# Side-chain changes in a minibinder against a CDGSH domain protein

The target is an iron-binding zinc finger CDGSH type domain-containing protein from Balneolaceae.

Target sequence: MRKKILTYDNDEIRVTYDIKRCIHAAECVKGLPTVFDPDKKPWIQPEHESAEKIANVIERCPTGALHYEMKKSDQSEKPSSKNRIRLNADGPVYFFGDIEVQDHDGNVVLEDTRFALCRCGGSANKPACDNSHKKLDWKADAGADKSKMPEAESDQHERLLVKLMKNGPAILGGTYTMESSEIGEVTSDRGVALCRCGASSTKPFCDGSHKDVGFEG

Starting binder sequence: NQSEEDLEEYRRKERANRADYLRRKAPLIARWEELRRRGGAAAEAEIERVYAEYARVYDDYWANRHYYP

This is the structural model for those sequences.
Amino acid sequence: MRKKILTYDNDEIRVTYDIKRCIHAAECVKGLPTVFDPDKKPWIQPEHESAEKIANVIERCPTGALHYEMKKSDQSEKPSSKNRIRLNADGPVYFFGDIEVQDHDGNVVLEDTRFALCRCGGSANKPACDNSHKKLDWKADAGADKSKMPEAESDQHERLLVKLMKNGPAILGGTYTMESSEIGEVTSDRGVALCRCGASSTKPFCDGSHKDVGFEG
Amino acid sequence: NQSEEDLEEYRRKERANRADYLRRKAPLIARWEELRRRGGAAAEAEIERVYAEYARVYDDYWANRHYYP
């Protein structure tokens, strides 16, 4: 996974932006258009709003392309007590919480509070989404077979492990709440396998299709 | 020749879409500058409405983006 990090400072806040993780979800531009203005140089101008407002909008970035460090307050990007996995139609799998992504050798490739997992098979920055699903016109509904996720009760989740299999699915380790418009919410601790290749007939779950399509990732 | 004409039509549509976006954006930025100078809770509430309108303008711009061959 590749990084290209730019920094924008004032006396109250440091904003960091990883170009490689931005999928143009536009929560920042639409939330504070005078701070995050793609038509200006620099495109991030933290002097135009309070550091608190900037920090709050940054936390809405679903991929973790934006981060902040407050210089004069204790506000920080803390993981929520629950790990949430959001499915939207035709796009990546979004993670929110205390997220650790490991490659197949056990190396940690990301620790973050927000992460967008490629599930279309086409990202040039795997495991992260890079918007390739739009270029491919890739389609998937926001459904999931709830029987794969037996209910677990917890009001406090541990760090969620996202373990990448070589050329295969992402295996979950820990407690999570999966959510979408089609399934509502399901909390489980079942170590499900999430499709990354884009071809599963049981999306979002792996069905072995990655072998048939020669997925590399 | 036909693929060159198709490319030029695409470029015209892109220029028109961007021109419309910038035309709609400019008064919102000007209003924000006025409200920022004024300050206070009423101005802050109106700034939030300006941001909501900008979000609609931005969504229209991206909905009308074309990547034509």
């Amino acid at each position: 996974m590749r990084k290209k990090i730019l920094t924008y400072d004032n006396d109250e806040i440091r904003v960091t932006y990883d170009i490689k993780r931005c999928i143009h979800a536009a929560e920042c531009v639409k939330g504070l258009p005078t701070v995050f203005d793609p038509d200006k140089k620099p495109w991030i101008q933290p002097e135009h709003e309070s550091a608190e407002k900037i920090a709050n909008v940054i936390e809405r970035c679903p991929t973790g392309a934006l981060h902040y460090e407050m210089k004069k307050s204790d506000q920080s990007e803390k993981p929520s007590s629950k790990n949430r996995i959001r499915l939207n139609a035709d796009g990546p799998v979004y993670f929110f919480g205390d997220i650790e992504v490991q490659d197949h050798d056990g190396n940690v490739v990301l620790e973050d509070t927000r992460f967008a997992l490629c599930r279309c098979g086409g990202s040039a920055n795997k495991p992260a989404c890079d918007n390739s699903h739009k270029k491919l016109d890739w389609k998937a509904d926001a459904g999931a077979d709830k029987s794969k996720m037996p209910e677990a009760e917890s009001d406090q989740h541990e760090r969620l492990l996202v373990k990448l299999m070589k050329n295969g699915p992402a295996i979950l380790g820990g407690t999570y709440t999966m959510e979408s418009s089609e399934i509502g919410e399901v909390t489980s601790d079942r170590g499900v396998a999430l499709c990354r290749c884009g071809a599963s007939s049981t999306k979002p779950f792996c069905d072995g299709s990655h072998k048939d399509v020669g997925f590399e990732g | 020749n036909q693929s060159e004409e198709d490319l030029e039509e695409y470029r015209r549509k892109e220029r028109a879409n961007r021109a419309d976006y910038l035309r709609r954006k400019a008064p919102l930025i000007a209003r924000w500058e006025e409200l920022r100078r004024r300050g206070g809770a009423a101005a802050e509430a109106e700034i939030e409405r300006v941001y909501a309108e900008y979000a609609r303008v931005y969504d229209d711009y991206w909905a009308n983006r074309h990547y034509y061959p």

All structures and effects described here come from computational prediction rather than measurement, and real binding may differ.

## 1. Mutant p.Tyr21Ala/p.Tyr58Glu

With the starting binder as the reference (the best design so far), is the predicted effect of p.Tyr21Ala/p.Tyr58Glu on affinity enhancing, neutral or detrimental?

Result: Strongly detrimental. In the reference, binder Tyr21 hydrogen-bonds to target Asp39, and binder Tyr58 rests against target Ala26, Val29 and Lys30. With both rings gone, the binder cannot be placed reliably, and neither change can be blamed alone.

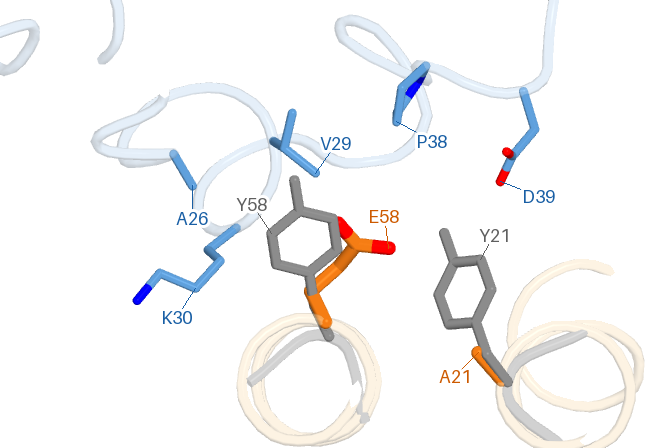
The p.Tyr21Ala/p.Tyr58Glu changes are overlaid on the reference pose, with old side chains gray, new ones orange and target Ala26, Val29, Lys30 and Asp39 blue. Throughout, dashed lines are the polar contacts of just the one model drawn; a bond that most other predictions lack is treated as absent in the text.

## 2. Mutant p.Trp32Tyr

Would p.Trp32Tyr make the binder better?

Result: Probably not; it is predicted to be far worse. Trp32, on binder helix 1, lies against target Thr34 and His48, whereas the mutant has no dependable binding pose. An aromatic ring alone is apparently not enough here.

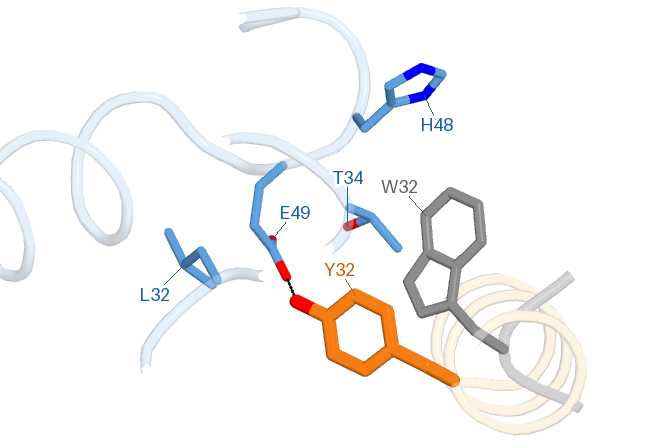
The p.Trp32Tyr change appears beside target Thr34 and His48.

## 3. Mutant p.Trp32Leu

Is p.Trp32Leu expected to bind better than, worse than or the same as the reference?

Result: Worse. Leucine keeps the position hydrophobic, but the binder's placement again becomes uncertain. Covering target Thr34 and His48 may take tryptophan's broad double ring.

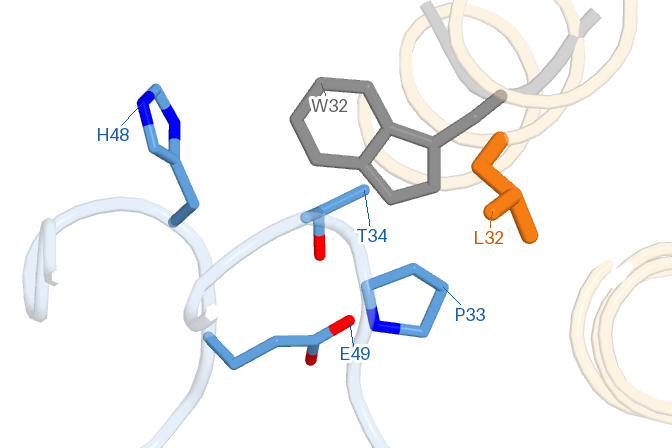
Target Pro33, Thr34 and His48 are drawn around p.Trp32Leu.

## 4. Mutant p.Tyr54Met

How would you classify the modelled effect of p.Tyr54Met on affinity: enhancing, neutral or detrimental?

Result: Enhancing, and this mutant becomes the reference. On binder helix 2, Tyr54 touches target Val29 and Pro33, while methionine touches Pro33 and Thr34. Target Thr34 also gains a hydrogen bond from binder Trp32 and packing from binder Tyr51. The flexible methionine may let these neighbours settle closer.

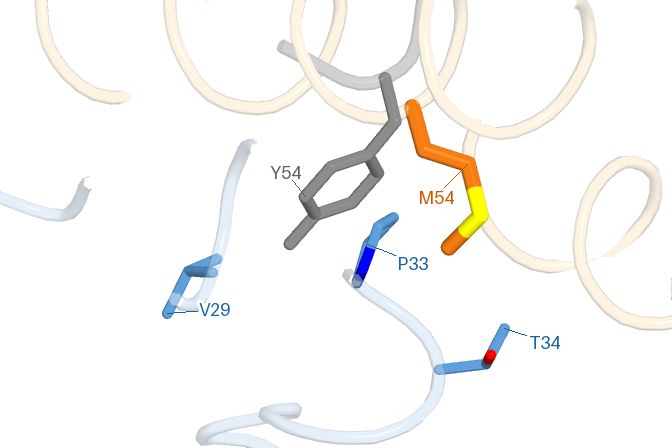
The p.Tyr54Met change is shown with target Val29, Pro33 and Thr34.

## 5. Mutant p.Glu5Asp/p.Ile29Tyr

Would p.Glu5Asp/p.Ile29Tyr improve the binder?

Result: Probably not; the prediction looks about the same, so neither change is kept. On binder helix 1, position 5 makes no lasting contact either way. Binder Ile29 only grazes target Thr34 and Asp37, while tyrosine leans on Thr34 and Lys40. Added contact need not bring a gain.

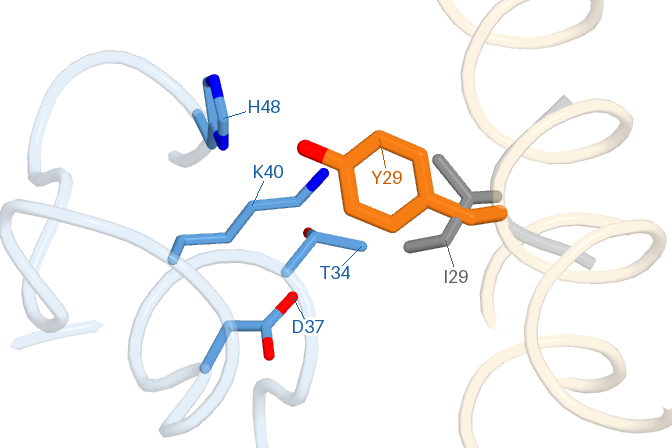
The p.Ile29Tyr change appears with target Thr34, Asp37 and Lys40.

## 6. Mutant p.Trp62Arg

Is predicted binding better, worse or the same with p.Trp62Arg?

Result: Better, and the change joins the reference. Trp62, on binder helix 2, has no stable partner. Arginine hydrogen-bonds to the backbone of target Ala25 and touches Ala26, which seems to outweigh its proximity to the positive target Lys30. That lysine now packs against binder Asp59 instead of Tyr58.

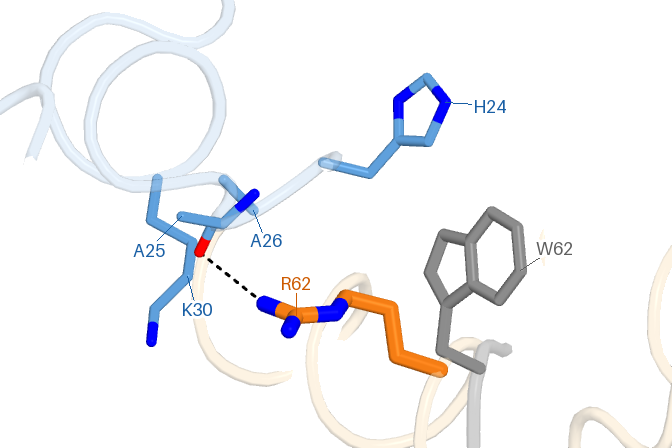
Target Ala25, Ala26 and Lys30 are drawn around p.Trp62Arg.

## 7. Mutant p.Tyr21Glu

Is the computed effect of p.Tyr21Glu on affinity enhancing, neutral or detrimental?

Result: Strongly detrimental. Binder Tyr21 hydrogen-bonds to target Asp39, and no trustworthy pose emerges with glutamate. Replacing a hydrogen-bond donor with a negative charge plausibly turns attraction into repulsion.

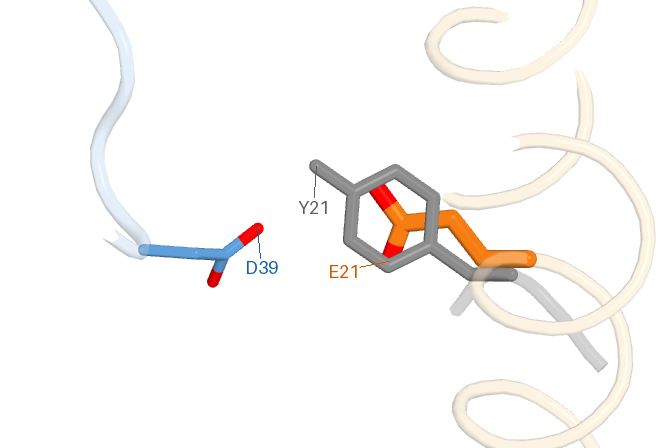
The p.Tyr21Glu change is overlaid on the reference pose beside target Asp39.

## 8. Mutant p.Arg65Ser/p.Pro69Trp

Would p.Arg65Ser/p.Pro69Trp make a better binder?

Result: Probably, yes; the prediction improves, and both changes enter the reference. In the binder's terminal loop, Trp69 lies against target His24, where proline had no lasting contact. Position 65 has none before or after. Binder Arg62 is no longer close to target Lys30, and binder Asp59 stops packing on that lysine. The new ring contact is a plausible cause, but neither change is tested alone.

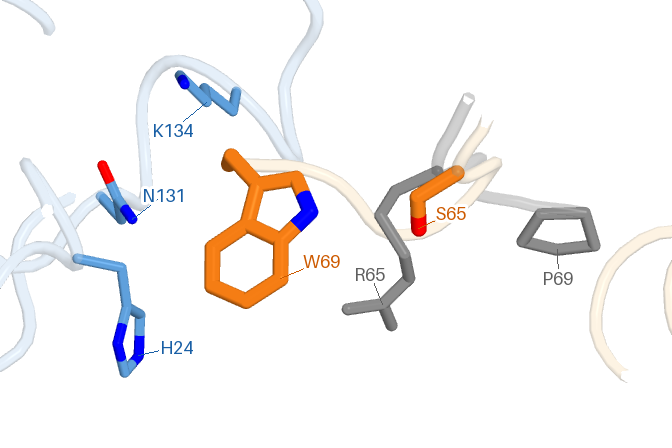
The p.Arg65Ser/p.Pro69Trp changes appear with target His24, Asn131 and Lys134, the old binder overlaid on the new pose.

## 9. Mutant p.Asp59Ala

Compared with the reference, is modelled binding of p.Asp59Ala better, worse or the same?

Result: Worse. Asp59, on binder helix 2, forms a salt bridge with target Lys30. Short, uncharged alanine holds no contact, so the missing charge pair likely explains the decline.

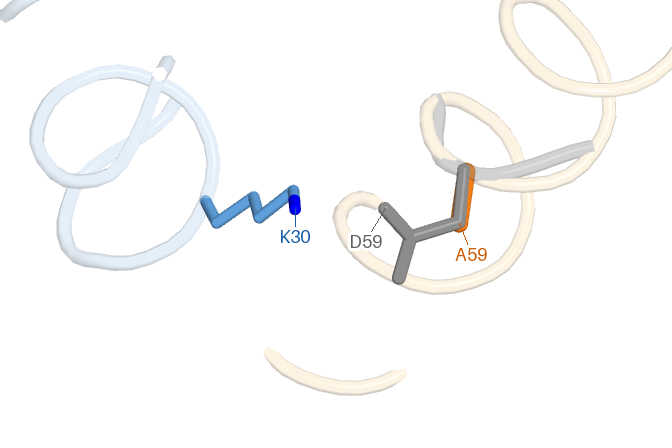
The p.Asp59Ala change is shown beside target Lys30.

## 10. Mutant p.Tyr51Met

How would you classify p.Tyr51Met for predicted affinity: enhancing, neutral or detrimental?

Result: Strongly detrimental. Tyr51, on binder helix 2, nestles against target Leu32, Pro33, Thr34 and Glu49, hydrogen-bonding to the last two. Methionine, lacking the ring and hydroxyl, keeps only Leu32 and Pro33. Binder Trp32 also loses its hydrogen bond to target Thr34, and binder Glu48 its salt bridge to target Lys53, suggesting that tyrosine anchors the wider patch.

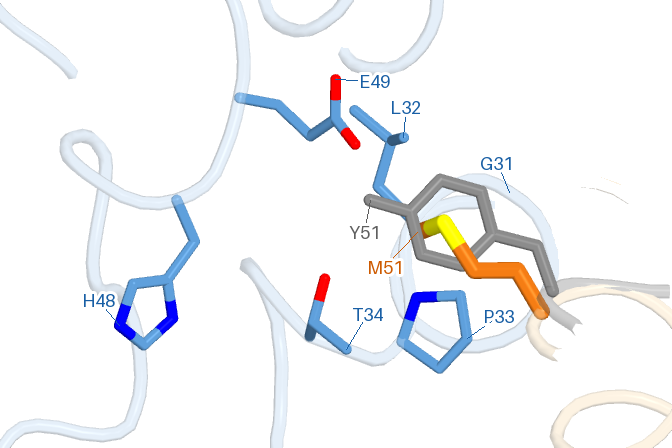
Target Leu32, Pro33, Thr34 and Glu49 are drawn around p.Tyr51Met.

## 11. Mutant p.Ile47Val

Would p.Ile47Val make the binder better?

Result: Probably not; predicted binding looks essentially unchanged, and the reference stays. Either side chain on binder helix 2 merely brushes target Glu49, so trimming it presumably matters little.

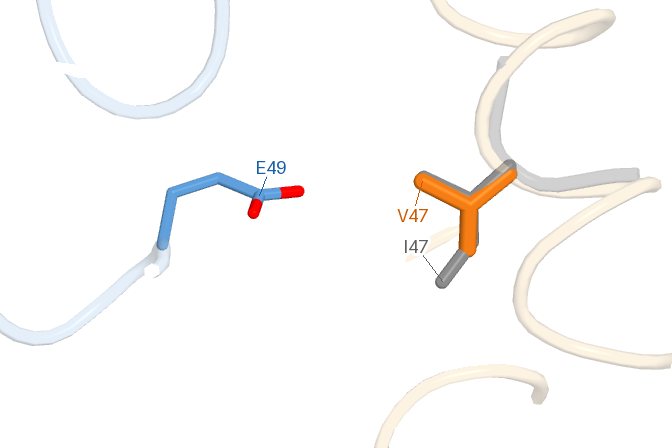
The p.Ile47Val change appears beside target Glu49.

## 12. Mutant p.Tyr58Lys

Is p.Tyr58Lys predicted to bind better than, worse than or the same as the reference?

Result: Far worse. Binder Tyr58 covers target Ala26 and Val29, and lysine leaves the pose unresolved. A flexible, charged chain is probably a poor match for this nonpolar patch.

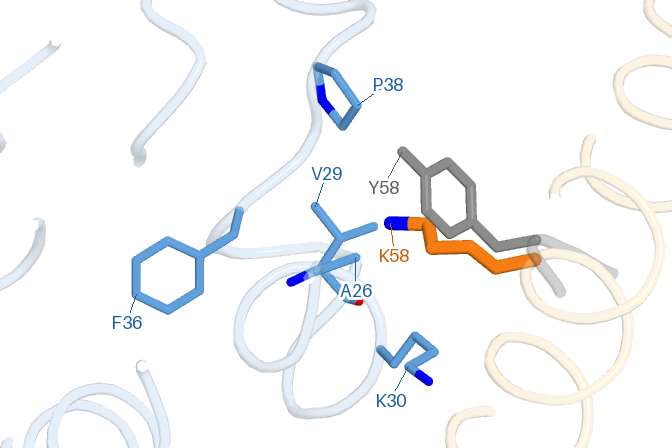
The p.Tyr58Lys change is overlaid on the reference pose near target Ala26, Val29 and Lys30.

## 13. Mutant p.Arg36Leu

Is the expected effect of p.Arg36Leu on affinity enhancing, neutral or detrimental?

Result: Strongly detrimental. Arg36, on binder helix 1, hydrogen-bonds to the backbone of target Glu47 and lies along His48. Leucine maintains neither contact, and the hydrogen bond from binder Trp32 to target Thr34 also disappears. The position seems to need both reach and a donor group.

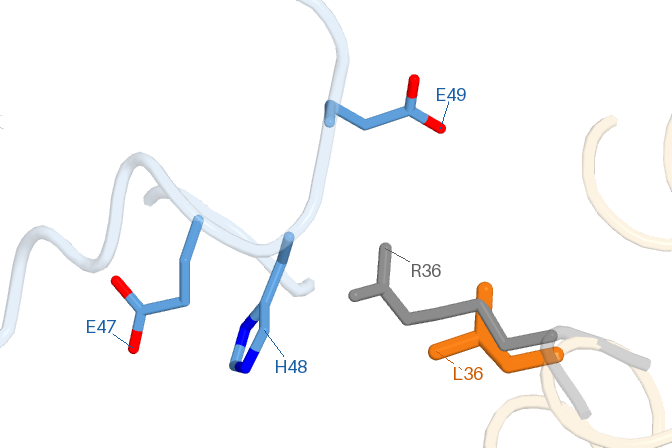
Target Glu47, His48 and Glu49 are drawn with p.Arg36Leu.

## 14. Mutant p.Tyr58Arg

Would p.Tyr58Arg improve the binder?

Result: Probably not; it looks far worse in the prediction. Arginine retains tyrosine's contact with target Val29 but not Ala26, and binder Trp32 loses its hydrogen bond to target Thr34. Every charged replacement tried at binder position 58 belongs to a much poorer mutant, consistent with a preference for an uncharged ring.

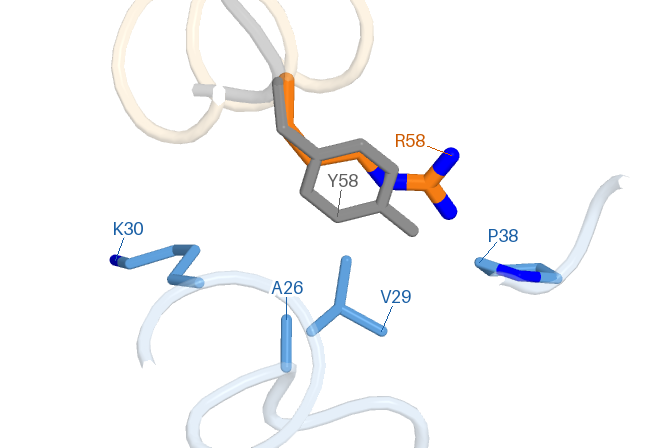
The p.Tyr58Arg change is shown with target Ala26, Val29 and Lys30.

## 15. Mutant p.Trp32Gln/p.Trp69His

Is computed binding better, worse or the same with p.Trp32Gln/p.Trp69His?

Result: Far worse. In the reference, binder Trp32 engages target Thr34 and His48, and binder Trp69 meets target His24. The mutant cannot be positioned with confidence. Earlier mutants make the loss of Trp32 a likely cause, but the share of position 69 is unknown.

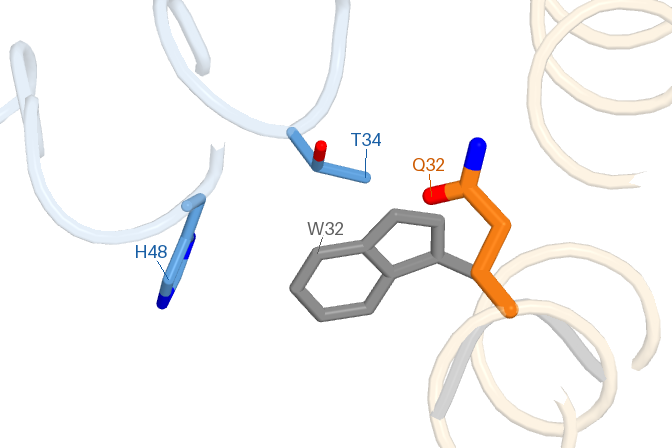
The p.Trp32Gln change is overlaid on the reference pose beside target Thr34 and His48.

## 16. Mutant p.Ser3Asp

How would you classify the predicted effect of p.Ser3Asp on affinity: enhancing, neutral or detrimental?

Result: Neutral, so the change is not kept. At the start of binder helix 1, neither serine nor aspartate makes sustained contact with the target.

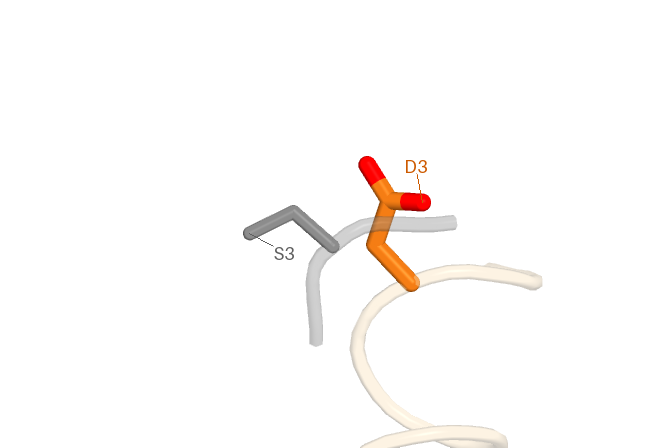
The p.Ser3Asp change is shown with no target residue near enough to draw.

## What this target wants from a binder

The best design carries p.Tyr54Met/p.Trp62Arg/p.Arg65Ser/p.Pro69Trp. It is predicted to be far better than the starting binder, and its interface is confidently modelled.

Final sequence: NQSEEDLEEYRRKERANRADYLRRKAPLIARWEELRRRGGAAAEAEIERVYAEMARVYDDYRANSHYYW

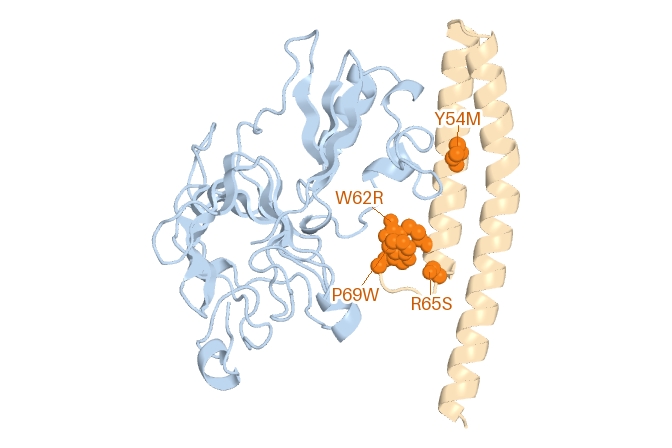
The final complex shows the target in pale blue and the binder in pale orange, with side chains that differ from the start as orange spheres.

The predictions favor a cluster around target Thr34: tryptophan at binder position 32 and tyrosine at 51, each combining packing with hydrogen bonding, beside a flexible methionine at 54. They also favor the ring of binder Tyr58 over target Ala26 and Val29.

Around this cluster, they favor matched polar partners: binder Tyr21 for target Asp39, binder Arg36 for the backbone of target Glu47, and binder Asp59 for target Lys30. Binder Arg62 supplies another long donor, which in the final design reaches the backbone of target His24. Binder Trp69 packs on that histidine, though its benefit is seen only together with Ser65. Salt bridges from binder Arg18, Lys25 and Glu48 are present but not directly tested.

The predictions argue against smaller side chains at binder position 32, charge at 58, an acid at 21, and nonpolar replacements at 36, 51 or 59.